# Nanobody substitutions against a Bacteroidota tetratricopeptide repeat-containing protein

Target, a tetratricopeptide repeat-containing protein from Bacteroidota: MNHSEYIKSLENEQMPEGLSVYLQSLWLDKKGEWDRAHGLIDSLPGEDAARLHAYLHRKEGDLSNAGYWYSRVGTDRPDSSLDEEWDELLRYFLGKDGS

Starting nanobody (numbered sequentially, not by an antibody scheme): QVQLQESGGGLVQAGGSLRLSCAASGGIDSIIAMAWFRQAPGKAREFAAGIRAYSGRTDYEDSVKGRFTISRDNAKNTMYLQMNSLKPEDTAVYYCAAASAPYGRRGYEESYYAYWGKGTQVTVSS

Computed backbone of the complex, before any changes:
Amino acid sequence: MNHSEYIKSLENEQMPEGLSVYLQSLWLDKKGEWDRAHGLIDSLPGEDAARLHAYLHRKEGDLSNAGYWYSRVGTDRPDSSLDEEWDELLRYFLGKDGS
Amino acid sequence: QVQLQESGGGLVQAGGSLRLSCAASGGIDSIIAMAWFRQAPGKAREFAAGIRAYSGRTDYEDSVKGRFTISRDNAKNTMYLQMNSLKPEDTAVYYCAAASAPYGRRGYEESYYAYWGKGTQVTVSS
């Protein structure tokens, strides 16, 4: 699935099949399902889960917790908008799936 | 894997203009940002101009600001660098670069960019 197809899928009620857990989290978040988006990655180890934790906590306004997760991936809170950060994460995870 | 191919380099007299192109292919949906770097003879490679995929926001190194314009044609997956009022100091190999990792506040640093072209020579004669 490429970037355009993923964005188009947000017009649908049902999430596409075959998405990685990280892409599922981003999809649910954009649909307004924050608790479900967070729940998918909440117990996952590694930097990729930490990237999503950082974004999700920034979005909900828990900037202290978001800062913890940004430090886990070796960066500070970005100066970009939440929408730009979401799109960057989407592109990152699409590249890892070898779309 | 993202693949990048530069073109448009050449010899030009001071005060002249050139337009560089960088065609991207492969995993282009993963591209978060693109940039031009340049390497003058005997010097380190340095950032010249960059552009963000989502916002289209551009950044320029101070010595080129106002003379160079970076742009991107998403339909053609091609980035451009319009270089006007060229000076002998602009003589360098120009490299196209692309980034696919998020949280890069450091768009000026080479380490931010995972994909690189082979470079194109620009020579500005006095």

All structures and binding effects reported here were computed; none came from measurements.

## CDR2 and CDR3 side chains

Arg105→Tyr in the binder's CDR3 took predicted binding down relative to the starting design. The arginine had formed a salt bridge with target Asp76, whereas the neutral tyrosine made no lasting contact. New backbone hydrogen bonds, from binder Ile31 to target Arg91 and binder Tyr103 to target Glu88, apparently did not compensate. The starting sequence remained the working design.

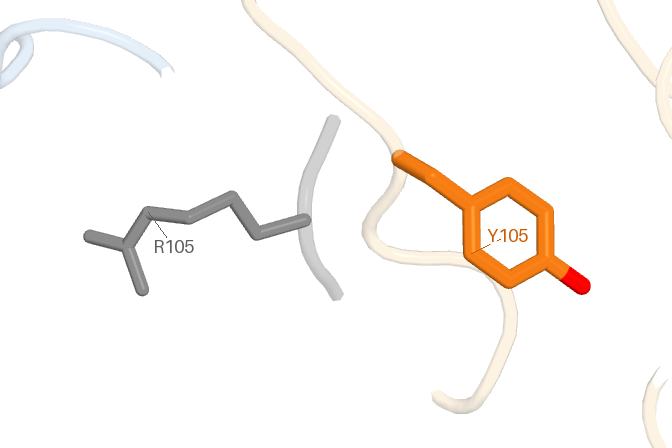
Arg105→Tyr, with the old binder laid onto the new pose and the old side chain gray and the new one orange; target residues, blue in the close-ups, are too distant to appear here. Throughout, dashed lines are the polar contacts of just the one model drawn; the description keeps to bonds found in a majority of the models.

The Arg52→His variant, in CDR2, was predicted to bind far less tightly than the working design. Arg52 had formed a salt bridge with target Glu88, and with histidine the complex could not be modelled reliably. Shorter and mostly uncharged, histidine was probably unable to replace that pairing.

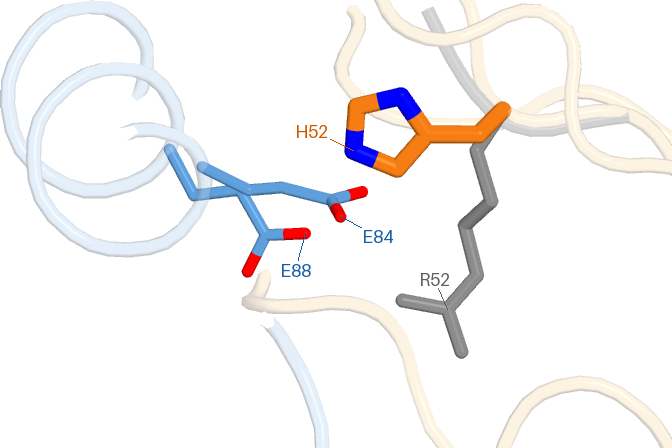
Arg52→His laid onto the earlier design's pose, with target Glu84 and Glu88.

Introducing Ala101→Ile in CDR3 raised predicted binding, and this variant became the working design. Alanine had only grazed target Tyr92; isoleucine lightly touched both Tyr92 and target Arg51, and the backbone of binder Tyr103 gained a hydrogen bond to target Glu88. The larger, branched side chain may have helped seat the loop, although its own contacts were faint.

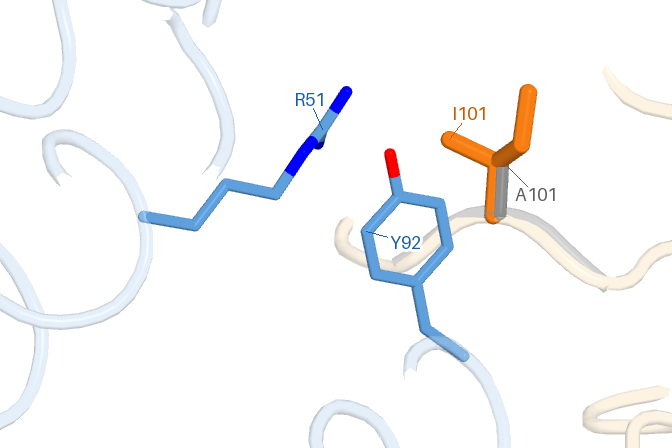
Ala101→Ile, with target Arg51 and Tyr92.

Introducing Ser55→Asn into CDR2 left the binder's predicted affinity about the same. Both small polar side chains merely brushed target Glu84. The salt bridge between binder Arg105 and target Asp76 reappeared without evident benefit, and Ser55 was retained.

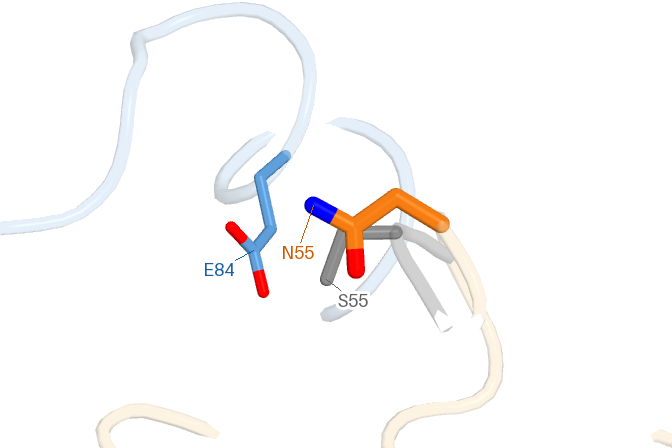
Ser55→Asn, with target Glu84.

The effect of Tyr54→His in CDR2 was to reduce predicted binding. Tyrosine had lain against target Asp83, Glu84 and Asp87, while histidine kept the Glu84 and Asp87 contacts but missed Asp83. The smaller ring presumably covered less of this helical surface, and the substitution was not kept.

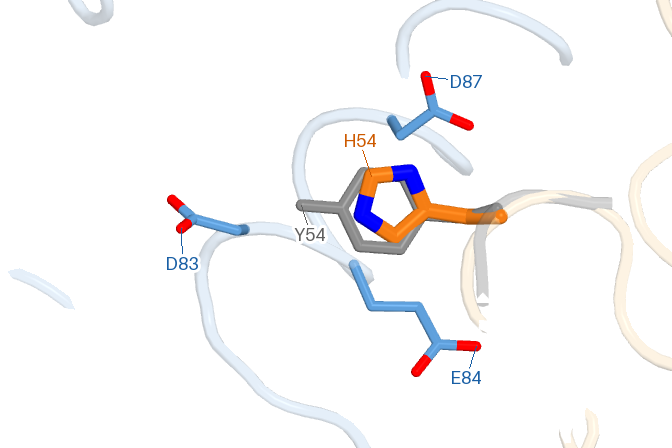
Tyr54→His, with target Asp83, Glu84 and Asp87.

## CDR1 and the middle of CDR3

Asp29→Gln in CDR1 sent predicted binding down against the working design. Aspartate had rested on target Asn2 and His3 and hydrogen-bonded to the His3 backbone; glutamine retained only the Asn2 contact. Binder Pro102 gained a backbone hydrogen bond to target Arg51, and binder Tyr103 lost its bond to target Glu88. A longer, neutral side chain seemed less suited to the target's N-terminus.

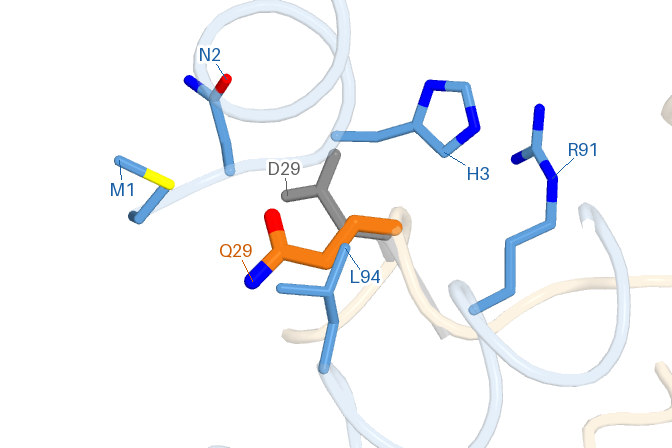
Asp29→Gln, with target residues including Asn2, His3 and Arg91.

The Ile32→Gln variant, also in CDR1, was predicted to bind much less tightly. Isoleucine had packed against target Glu88 and Arg91, and glutamine yielded no dependable model of the complex. Although those target residues are charged, their side chains have hydrocarbon stems, which plausibly suited a compact nonpolar partner.

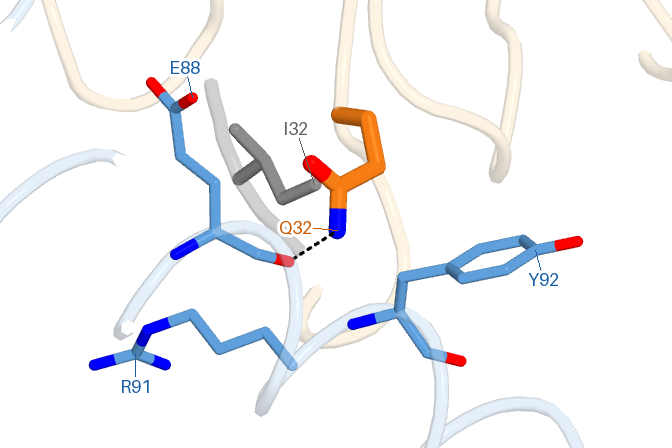
Ile32→Gln, with target Glu88, Arg91 and Tyr92.

Introducing Tyr103→Ile in CDR3 increased predicted binding, and it was carried forward alongside Ile101. Tyrosine had packed against target Tyr70, Val73, Thr75, Pro78 and Glu85, with hydrogen bonds to Glu85, to the Arg51 backbone and, through its own backbone, to Glu88. Isoleucine only skimmed Glu88, so local contacts did not explain the gain.

Elsewhere, binder Ile32 gained packing on target Tyr92, binder Ser55 a hydrogen bond to target Glu84, and binder Arg57 a salt bridge with target Asp79. Removing the bulky ring may have let the nanobody settle differently, to the benefit of its other loops.

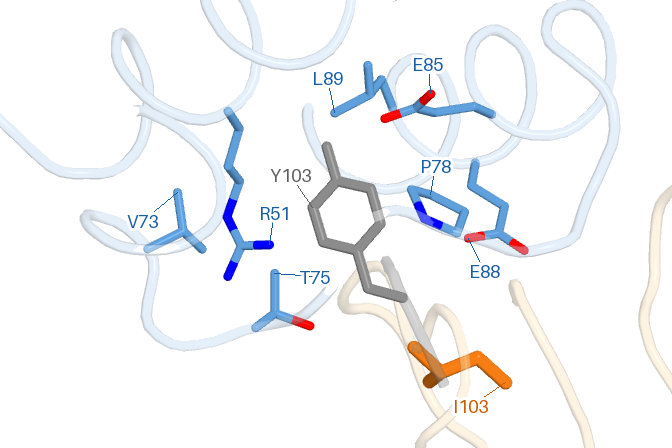
Tyr103→Ile, with target residues including Arg51, Thr75, Pro78, Glu85 and Glu88.

Introducing Asp29→Ile into the binder sharply lowered its predicted affinity. In the updated working design, Asp29 contacted target Asn2 and His3, hydrogen-bonded to the His3 backbone, and used its own backbone to bond to target Arg91. Isoleucine gave no trustworthy binding arrangement. Like glutamine it lacked the negative charge, and its side chain could not hydrogen-bond at all.

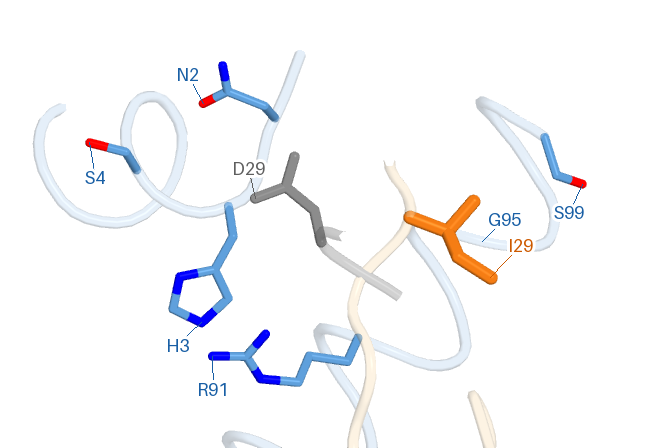
Asp29→Ile laid onto the earlier design's pose, with target residues including Asn2, His3 and Arg91.

The effect of Ile32→Phe was a large reduction in predicted binding. Ile32 now nestled against target Glu88, Arg91 and Tyr92, but with phenylalanine the binder's placement was uncertain. Taken with the glutamine result, this suggested that the site required isoleucine's size and shape as well as its hydrophobicity.

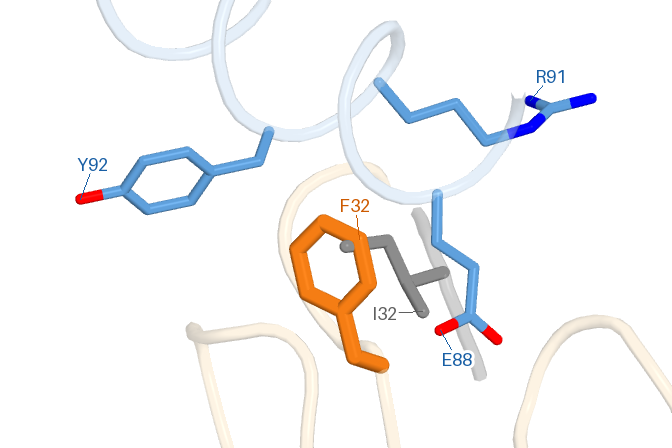
Ile32→Phe, with target Glu88, Arg91 and Tyr92.

Ile31→Trp in CDR1 brought predicted binding down. Either side chain made only glancing contact with target Arg91. Binder Arg106 gained a hydrogen bond to the backbone of target Gly74 and packing on target Thr75, but binder Asp29 stopped packing against target Asn2 and His3. The large indole may have disturbed CDR1 while adding no useful contact, and Ile31 stayed.

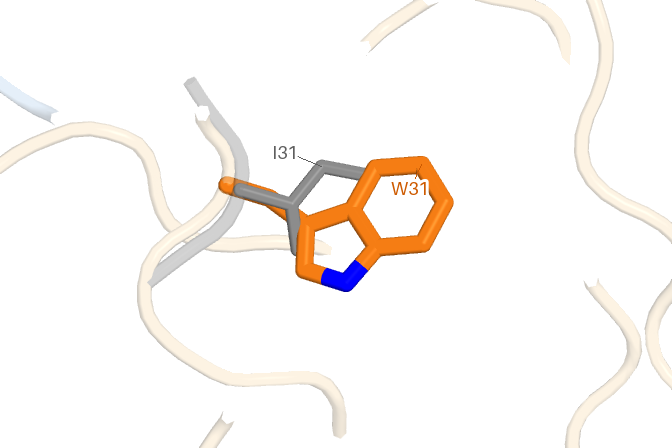
Ile31→Trp, with no target residue near enough to be drawn.

## Around the target's Asp76–Asp79 loop and Glu88–Tyr92 helix segment

The Arg57→Leu variant, in CDR2, was predicted to bind far less tightly than the working design. The salt bridge to target Asp79 disappeared, and leucine found no stable partner. Binder Arg106 also lost its salt bridge with target Asp76, although binder Arg105 came to rest against that residue. This acidic loop appeared to favor long, positively charged side chains.

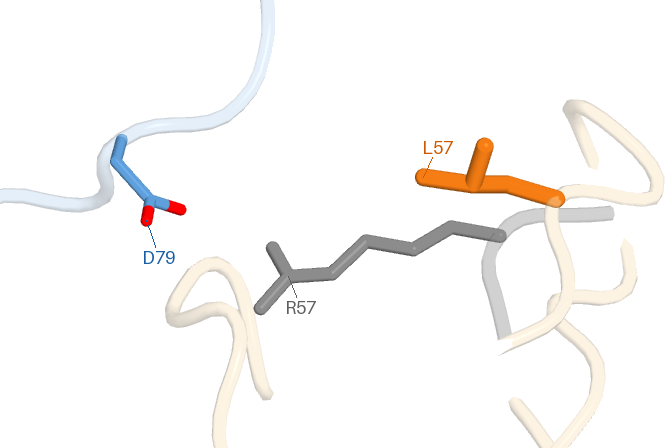
Arg57→Leu, with target Asp79.

Introducing Ile101→Ala, which restored the original CDR3 residue, lowered predicted binding. Both residues packed against target Tyr92, but in the variant binder Asp29 lost its hydrogen bond to the backbone of target His3. Isoleucine was thus favored with either tyrosine or isoleucine at binder position 103, perhaps because it steadied the overall fit, and it was kept.

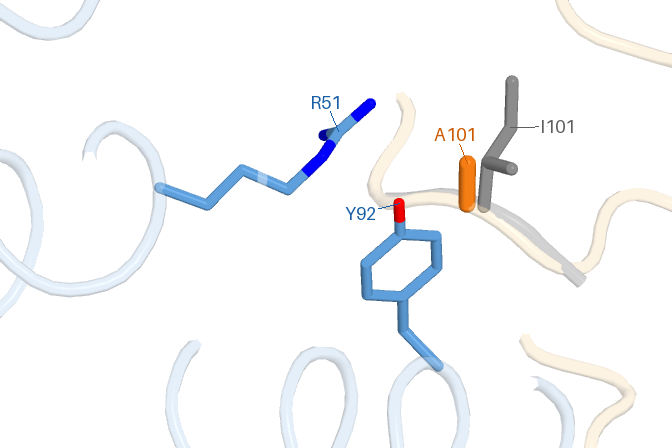
Ile101→Ala, with target Arg51 and Tyr92.

Introducing Arg106→Ile into CDR3 decreased the binder's predicted affinity. The salt bridge with target Asp76 was lost, and isoleucine made no persistent contact. Binder Ile101 also ceased packing on target Tyr92, and binder Arg105 lost its hydrogen bond to the target's Arg77 backbone and its packing on Asp79. Binder Arg52 gained salt bridges with target Asp79 and Glu84, and binder Pro102 a backbone hydrogen bond to target Arg51, but these seemingly did not offset the loosening of CDR3.

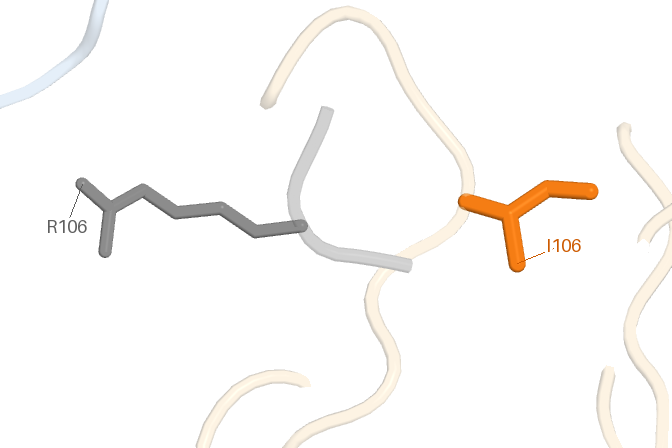
Arg106→Ile, with the old binder laid onto the new pose and no target residue within drawing range.

The effect of Ala53→Arg in CDR2 was a steep fall in predicted binding. Alanine had scarcely reached target Arg91; arginine pressed against it, bringing like charges together. Binder Pro102 gained packing on target Leu89, but binder Asp29 lost its packing on target Asn2, as did binder Ile32 on target Tyr92. Repulsion and crowding were the likely causes, even though arginine suited the acidic patches nearby.

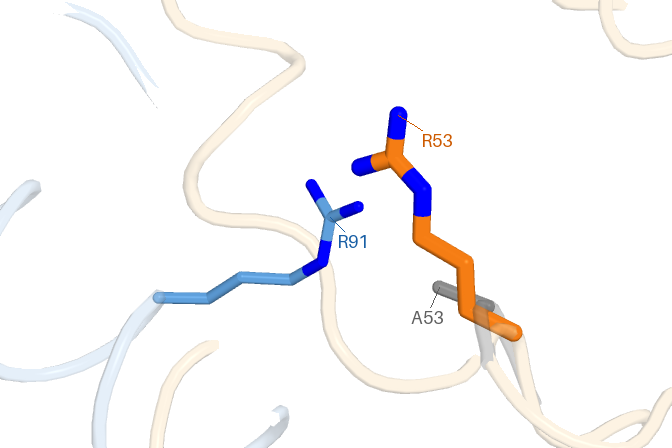
Ala53→Arg, with target Arg91.

## CDR1 at the target's helices and N-terminus

Ile32→Asp drove predicted binding far below that of the working design. The packing against target Glu88, Arg91 and Tyr92 gave way to a complex that could not be placed with confidence. Aspartate offered little nonpolar surface and may have been repelled by Glu88. As with glutamine and phenylalanine, it probably lacked the aliphatic shape this site favored.

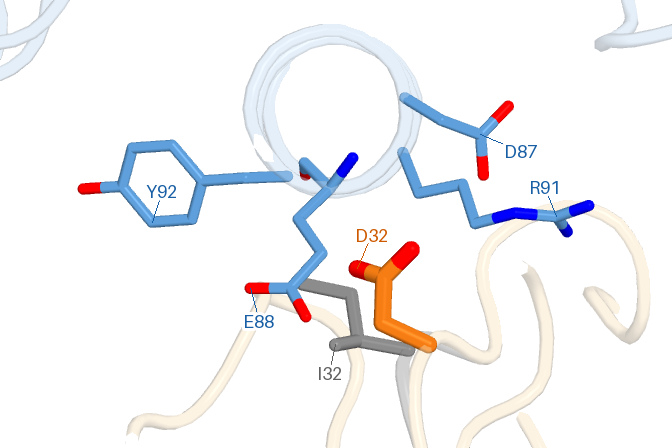
Ile32→Asp laid onto the earlier design's pose, with target Asp87, Glu88, Arg91 and Tyr92.

The Asp29→Asn variant was predicted to bind much less tightly. Asparagine preserved the packing on target Asn2 and His3 and the hydrogen bond to the His3 backbone, but its own backbone did not bond to target Arg91. Binder Arg106 also lost its salt bridge with target Asp76. Because asparagine is nearly the same shape as aspartate, and glutamine and isoleucine were also disfavored, the negative charge itself probably mattered, perhaps through attraction to Arg91.

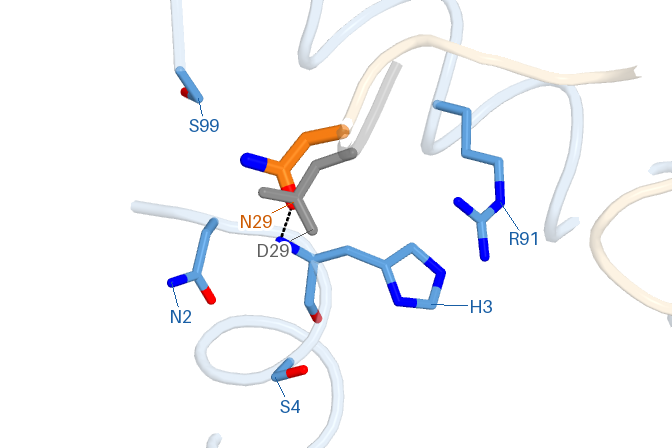
Asp29→Asn, with target residues including Asn2, His3 and Arg91.

## The resulting interface

The best design carried Ala101→Ile and Tyr103→Ile. It was predicted to bind far better than the starting nanobody, and its interface was modelled with confidence.

Final sequence: QVQLQESGGGLVQAGGSLRLSCAASGGIDSIIAMAWFRQAPGKAREFAAGIRAYSGRTDYEDSVKGRFTISRDNAKNTMYLQMNSLKPEDTAVYYCAAASIPIGRRGYEESYYAYWGKGTQVTVSS

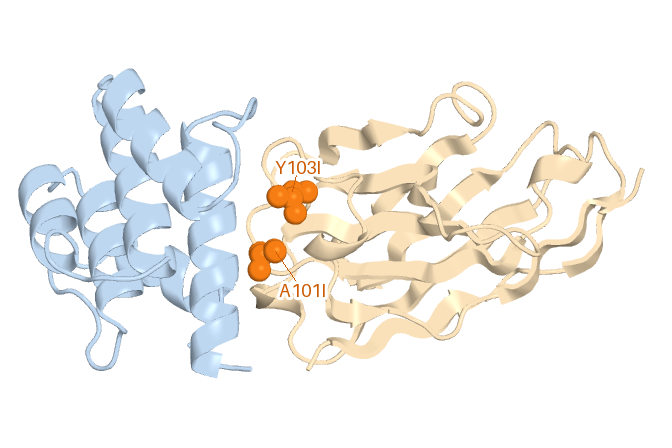
The whole final complex, with the target pale blue, the binder pale orange and the side chains that differ from the start shown as orange spheres.

The predictions favored binder arginines facing the target's acidic residues: Arg52 at Glu88, Arg57 at Asp79 and Arg106 at Asp76, with Arg105 along Arg77 and Asp79. They also favored a negatively charged Asp29 at the target's N-terminus, and the broad ring of Tyr54 over target Asp83, Glu84 and Asp87. A small polar residue suited binder position 55, beside target Glu84.

Around target Tyr92, the models favored compact nonpolar side chains. Binder Ile32, which also lay against target Glu88 and Arg91, tolerated none of the replacements tried, and binder Ile101 and Pro102 completed the packing. At binder position 103, isoleucine was preferred to tyrosine despite touching far less of the target.

The predictions argued against removing the charge from binder Asp29 or the interface arginines, placing polar or aromatic residues at position 32, adding tryptophan at position 31, or setting a positive charge at position 53 next to target Arg91.